# Reviewing an antibody Fv against a Flavobacterium T9SS sorting domain protein

The target was a T9SS type A sorting domain-containing protein from Flavobacterium, and the sequence may cover just one domain.

Target sequence: MSFDVQVAIALSPNPSNGELIKINSNLELDVIELYAVNGQLVQKIEQPTRVGEVYELKNLEKGFYLAKITTGAQSVIKKIIVQ

Starting Fv: VH: EVQLVQSGAEVKKPGSSVKVSCKASGYTVSEKILHWVRQAPGQSLEWIGYIFARLDTTDYNQKFKNRATLTVDNPTNTAYMELSSLRSEDTAFYYCVNQSVDSAYWGQGTLVTVSS VL: DIQLTQSPSTLSASVGDRVTITCRASESLPDVGKIYLTWFQQKPGKAPKLLMYAVDKLQSGVPSRFSGSGSGTEFTLTISSLQPDDFATYYCQQLYALRLSFGQGTKVEVK

In silico complex, binder last:
Amino acid sequence: MSFDVQVAIALSPNPSNGELIKINSNLELDVIELYAVNGQLVQKIEQPTRVGEVYELKNLEKGFYLAKITTGAQSVIKKIIVQ
Amino acid sequence: EVQLVQSGAEVKKPGSSVKVSCKASGYTVSEKILHWVRQAPGQSLEWIGYIFARLDTTDYNQKFKNRATLTVDNPTNTAYMELSSLRSEDTAFYYCVNQSVDSAYWGQGTLVTVSS
Amino acid sequence: DIQLTQSPSTLSASVGDRVTITCRASESLPDVGKIYLTWFQQKPGKAPKLLMYAVDKLQSGVPSRFSGSGSGTEFTLTISSLQPDDFATYYCQQLYALRLSFGQGTKVEVK
Repeated sequence: MSFDVQVAIALSPNPSNGELIKINSNLELDVIELYAVNGQLVQKIEQPTRVGEVYELKNLEKGFYLAKITTGAQSVIKKIIVQ
Repeated sequence: EVQLVQSGAEVKKPGSSVKVSCKASGYTVSEKILHWVRQAPGQSLEWIGYIFARLDTTDYNQKFKNRATLTVDNPTNTAYMELSSLRSEDTAFYYCVNQSVDSAYWGQGTLVTVSS
Repeated sequence: DIQLTQSPSTLSASVGDRVTITCRASESLPDVGKIYLTWFQQKPGKAPKLLMYAVDKLQSGVPSRFSGSGSGTEFTLTISSLQPDDFATYYCQQLYALRLSFGQGTKVEVK
């Protein structure tokens, strides 16, 4: 294991107030998908825009989310708390 | 209408494994989070874990992490819970549960009896 | 993980009584637009039935004699006038971060 995608993608703040969540990564992210508590897809962002090493999730409603972040053939799952 | 229909009762010896099935209808089981919960006779409810097969992700109660395995077979729309290294304390009703904030759909339960 | 403790474990009551069941969380349940505290009713030989969700919201078809309240670490389920159909075991549950936990249950039985 020479590279761990889970470590290369970091979200902050988490928990968040939902106004802005920064995804820090030098990887090119292809898709970000947000799923609600029951597994319902609530948002899908294809080809997200990066400034430097930061992608932004803005204006999320309060809730718990599972985020699937896809880069190339790999994906990582992150839990997001908006309160 | 969402329904979860589970496999029948099982009698097992200590040290063996059991695999309980949960067939979903009314939705695609891989596209929602499915929880597994057990209840020993006369006891409280105990969370085992969940599977979200669309995301290829599982999470387990630490108590079961080394013994429980949750899977989904997409062609049959069926989820499975396998519990290994069975002991008499594992005698319980096992349930699959499709739960959100405002709804919960339970399978009918599967009694697993572990006795020598 | 968040542990839930119910009191009392067993409660003897008569039809018409006001019944209160308490659920305490080991840490404050976050308010993420809703507090994900759920109450289930279970009768012998049956799977639990969802009774109340988000602390104080009644599930469709549940009689209005049931009510819920609470925040932080302390939550209650109240039956204003107990009916014969209400003799059952009641469980609180939380689903914060998708990791479920349940109270140990409160059996409401005939006095």

Numbering is sequential along each chain. Binder residues are marked heavy or light, and unmarked residues are the target's. All structures and binding outcomes were computed, and none was measured.

The site comprised strands bearing Y35, F64, L66, K68, I77, K79 and I81, with neighboring loops including A36 to G39. Initially, CDR-H2 covered Y35, L66 and I77, and heavy D59 formed a salt bridge with K79. Heavy I33 made a backbone hydrogen bond with N38, while CDR-L1 and CDR-L3 surrounded V37 and F64. Each mutant was made from and compared with the baseline, the best design so far.

## Heavy R54S and light Y36L

Heavy R54 grazed E33, Y35 and K68, while light Y36 lay against V37 and F64. Shortening both was predicted to impair binding, and the baseline stayed. The mutant could not be placed reliably, and neither mutation could be blamed individually.

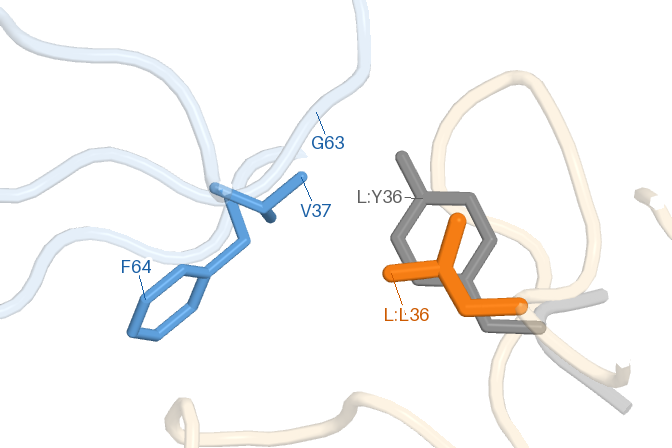
Light Y36L near V37, G63 and F64, with the old side chain gray, the new one orange and target residues blue. Each close-up shows one of several predicted models, with close polar atoms joined by dashes; the text follows the consensus of the predictions, so the two can differ.

## Light Y96M

Light Y96, in CDR-L3, rested against F64. Methionine left predicted binding about unchanged and was not kept. It made no consistent target contact, suggesting that the aromatic pairing contributed little here.

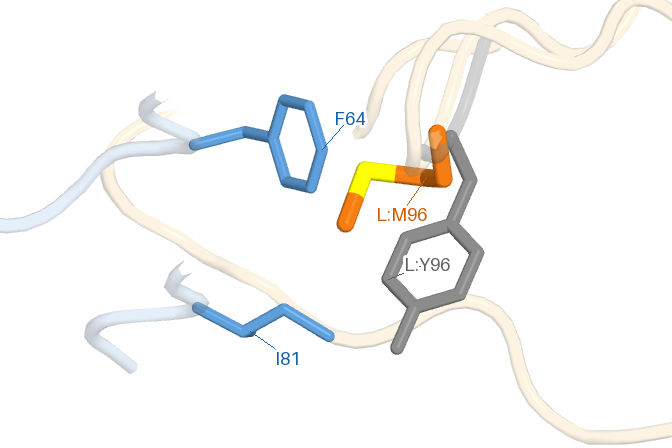
Light Y96M beside F64 and I81.

## Light V32R

Light V32, in CDR-L1, made a backbone hydrogen bond with G63 and touched G63 and Q83. Arginine was computed to be unfavorable and was dropped. No dependable pose emerged. A long, charged side chain may fit poorly where the backbones meet, especially near K62.

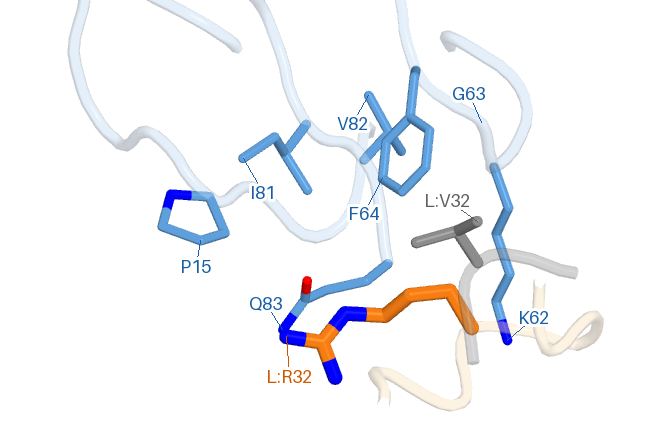
Light V32R, overlaid on the earlier design's pose, near K62, G63, F64 and Q83.

## Heavy L55Y

Heavy L55, in CDR-H2, sat among Y35, K68 and I77. The tyrosine mutant was expected to be a weaker binder and was set aside. Its placement was uncertain, but the ring may have been too bulky for a space that held leucine.

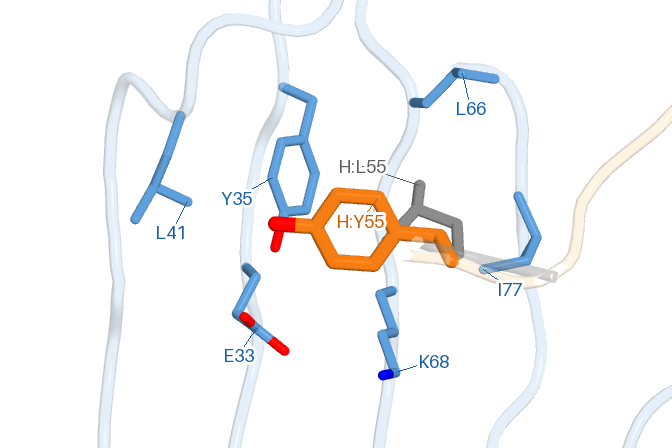
Heavy L55Y, overlaid on the earlier design's pose, among Y35, L66, K68 and I77.

## Heavy T57Y

Heavy T57, also in CDR-H2, only brushed I77. With tyrosine, the modelled interaction got stronger, and this mutant became the baseline. The ring lay across L66 and I77, probably burying hydrophobic surface beyond threonine's reach. The gain came despite light R99 settling near the similarly charged K79.

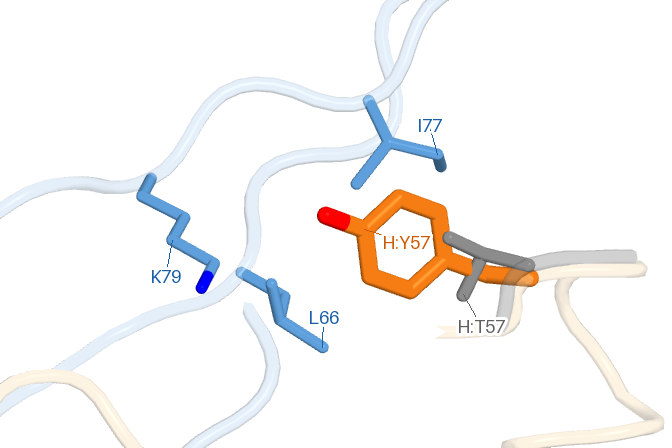
Heavy T57Y beside L66, I77 and K79.

## Heavy Y57V and light L95I

Heavy Y57 covered L66 and I77, and light L95, in CDR-L3, met F64. The double mutant scored below the baseline in predicted binding and was discarded. Heavy V57 reached only I77, light I95 merely skimmed V37 and F64, and light L98 lost F64. Thinner hydrophobic coverage on either side could explain the decline.

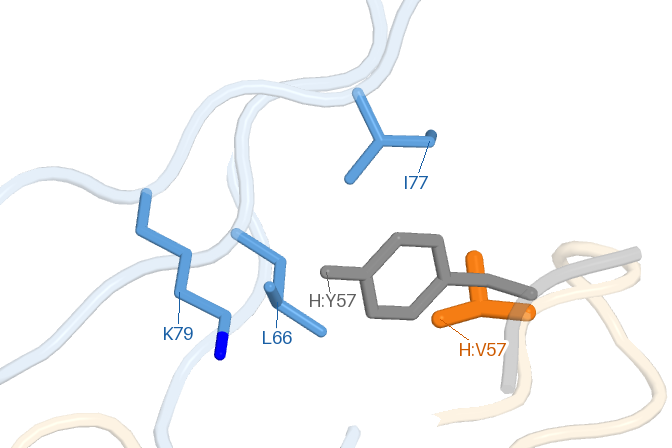
Heavy Y57V beside L66, I77 and K79.

## Light A97V

Light A97, in CDR-L3, hydrogen-bonded through its backbone to K79. Valine was computed to be roughly neutral, so the baseline stood. It reached F64 and I81, but the K79 bond disappeared and heavy I33 lost its hold on N38 and G39. These gains and losses may have cancelled.

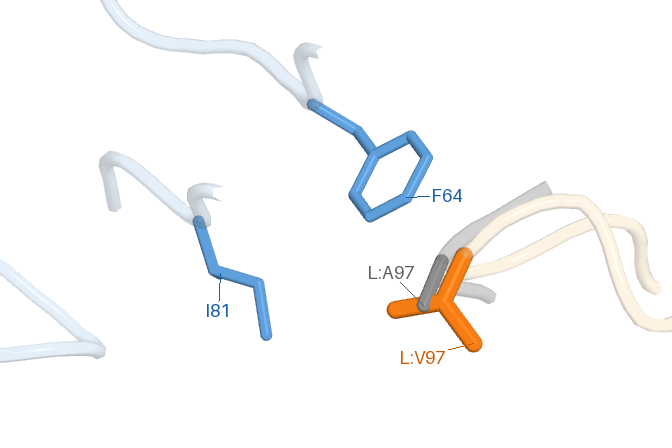
Light A97V beside F64 and I81.

## Heavy Y57T and light V32I

Heavy Y57 spanned L66 and I77, while light V32 bonded to the G63 backbone and touched F64 and Q83. This pair was predicted to impair binding severely and was not retained. No reliable pose was found. The reversion alone would merely have restored the starting design, so light V32I probably added to the damage, perhaps by crowding the backbone pairing.

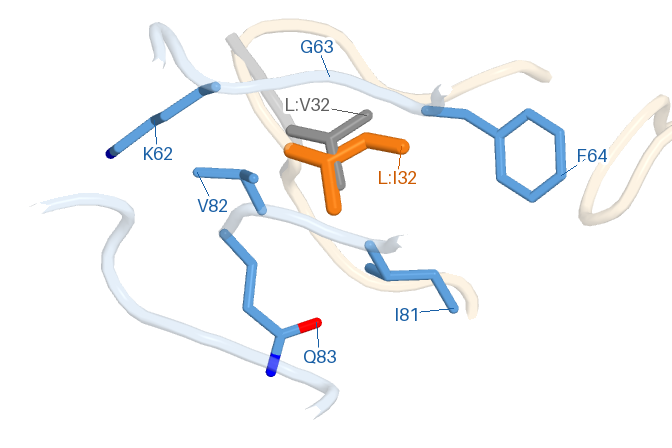
Light V32I near G63, F64, V82 and Q83.

## Heavy I33N

Heavy I33, in CDR-H1, leaned on N38 and G39 and made a backbone hydrogen bond with N38. The modelled interaction got weaker with asparagine, leaving the baseline in place. Heavy N33 and heavy K32 bonded to the backbones of V37 and N38, respectively. However, heavy S100 lost N38, light Y36 lost V37, and light V32 fitted less closely against G63. The new polar bonds apparently did not repay the lost packing.

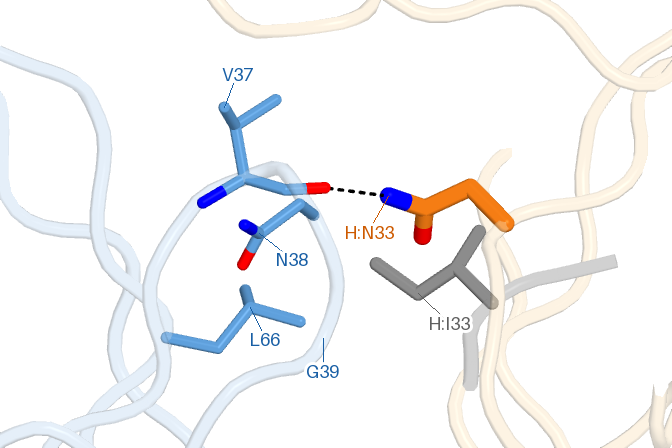
Heavy I33N near V37, N38, G39 and L66.

## Heavy Y50H

Heavy Y50, in CDR-H2, had only marginal contact with L66 and K79. Histidine was computed to be unfavorable and was not adopted. It held no lasting contact, and heavy I33 left N38 and G39, although light Y96 gained a hydrogen bond to Q83. Tyrosine may have supported the surrounding loops, but the contacts did not settle the cause.

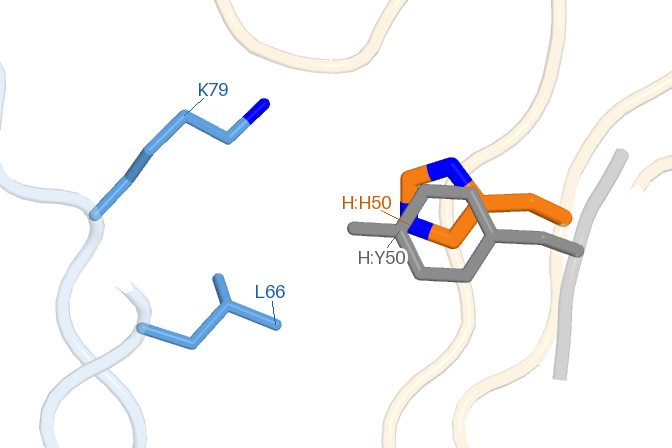
Heavy Y50H near L66 and K79.

## Heavy L55I and light A97V

Heavy L55 nestled among Y35, L66, K68 and I77, and the light A97 backbone bonded to K79. Together, the mutations were predicted to improve binding, and both entered the baseline. Heavy I55 kept leucine's partners, light V97 met F64 and I81, and heavy I33 again released N38 and G39.

Light A97V alone had been neutral, so the gain pointed to heavy L55I or the combination. Isoleucine's branching may have fitted better, though its unchanged partners offered no explanation.

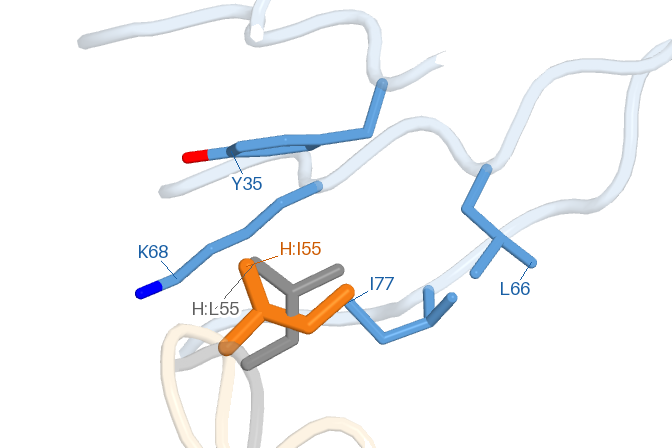
Heavy L55I among Y35, L66, K68 and I77.

## Heavy F52D and light Y96I

Heavy F52, in CDR-H2, lay against Y35 and G39, and light Y96 now touched I81. The mutant was expected to be a much weaker binder and was dropped. It had no trustworthy pose. Replacing an interface ring with a charge could be costly, and light position 96 had tolerated methionine. That made heavy F52D the likelier cause, though neither mutation was tested alone.

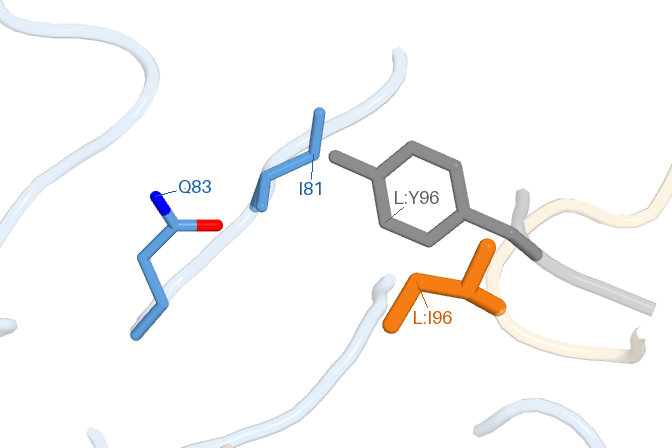
Light Y96I, overlaid on the earlier design's pose, near I81 and Q83.

## Heavy Y57K

In this baseline, heavy Y57 rested on I77. Lysine scored far below it in predicted binding, so tyrosine stayed. Heavy K57 found no stable partner and heavy I55 lost L66, although heavy I33 recovered N38 and G39. Lysine probably gave up hydrophobic coverage while bringing positive charge near K79.

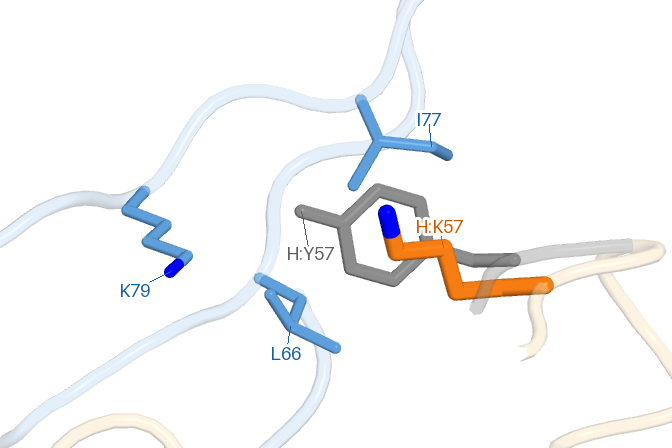
Heavy Y57K beside L66, I77 and K79.

## Light L98F

Light L98, in CDR-L3, touched V37, F64 and L66. Phenylalanine made the modelled interaction much stronger and was carried forward. The ring kept those partners and added A36 and Y65. Elsewhere, heavy Y57 regained L66, light P30 reached F64 and light L95 met V37. The larger side chain probably filled this hydrophobic patch better and helped seat the neighboring loops.

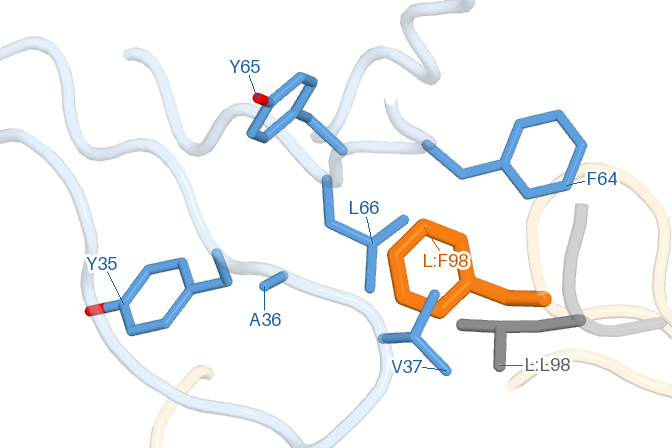
Light L98F among A36, V37, F64, Y65 and L66.

## Light Y36D

Light Y36, in CDR-L1, still lay against V37 and F64. Aspartate made little difference to predicted binding and was not taken up. It only grazed F64, while heavy K32 bonded to the N38 backbone and heavy S100 touched N38. Those additions may have compensated, or the tyrosine may have been dispensable with light F98 covering the same residues.

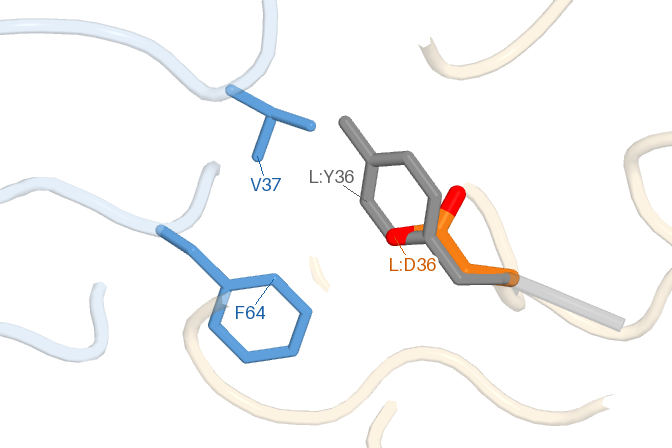
Light Y36D near V37 and F64.

## Heavy I55S and light Y36W

Heavy I55 contacted Y35, L66, K68 and I77, and light Y36 contacted V37 and F64. The pair was computed to be unfavorable, and the baseline held. Light W36 kept tyrosine's partners and heavy I33 regained N38 and G39, but heavy S55 only skimmed Y35, K68 and I77. Lost packing at heavy position 55 was the more plausible cause, though it was not isolated.

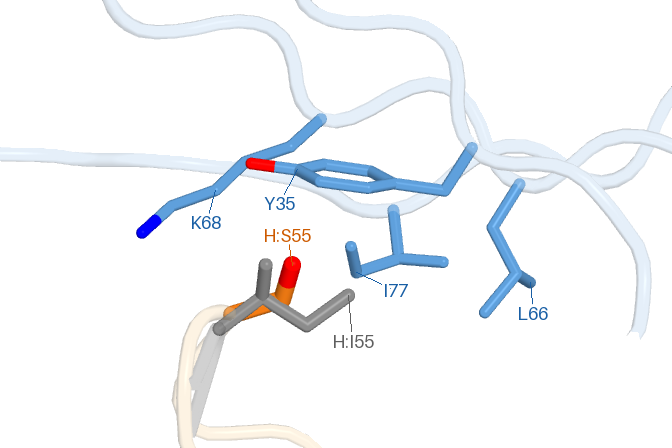
Heavy I55S among Y35, L66, K68 and I77.

## The resulting design

The best design combined heavy L55I and T57Y with light A97V and L98F. It was predicted to bind far better than the starting Fv, with a confidently modelled interface.

Final Fv: VH: EVQLVQSGAEVKKPGSSVKVSCKASGYTVSEKILHWVRQAPGQSLEWIGYIFARIDYTDYNQKFKNRATLTVDNPTNTAYMELSSLRSEDTAFYYCVNQSVDSAYWGQGTLVTVSS VL: DIQLTQSPSTLSASVGDRVTITCRASESLPDVGKIYLTWFQQKPGKAPKLLMYAVDKLQSGVPSRFSGSGSGTEFTLTISSLQPDDFATYYCQQLYVFRLSFGQGTKVEVK

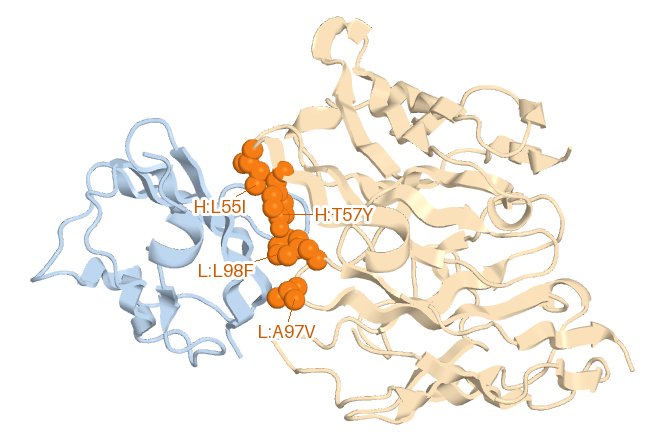
The final complex, with the target pale blue, the binder pale orange and side chains that differ from the start as orange spheres.

## What this target wants

The predictions favored hydrophobic coverage of two adjoining patches. Around V37, F64 and L66, phenylalanine at light 98 gave the largest gain, flanked by light L95 and V97. Across Y35, L66 and I77, they favored tyrosine at heavy 57 and a branched aliphatic side chain at heavy 55, with heavy F52 alongside.

Light V32 appeared best left small, preserving its backbone bond to G63, and heavy I33 and Y50 outperformed their replacements. The salt bridge from heavy D59 to K79 persisted but was never tested. Light 36 and 96 each tolerated a substitution, and the backbone bond to N38 appeared dispensable.

The predictions argued against enlarging light 32, putting tyrosine at heavy 55 or lysine at heavy 57, and, less certainly, replacing heavy F52 or I55 with small polar or charged residues.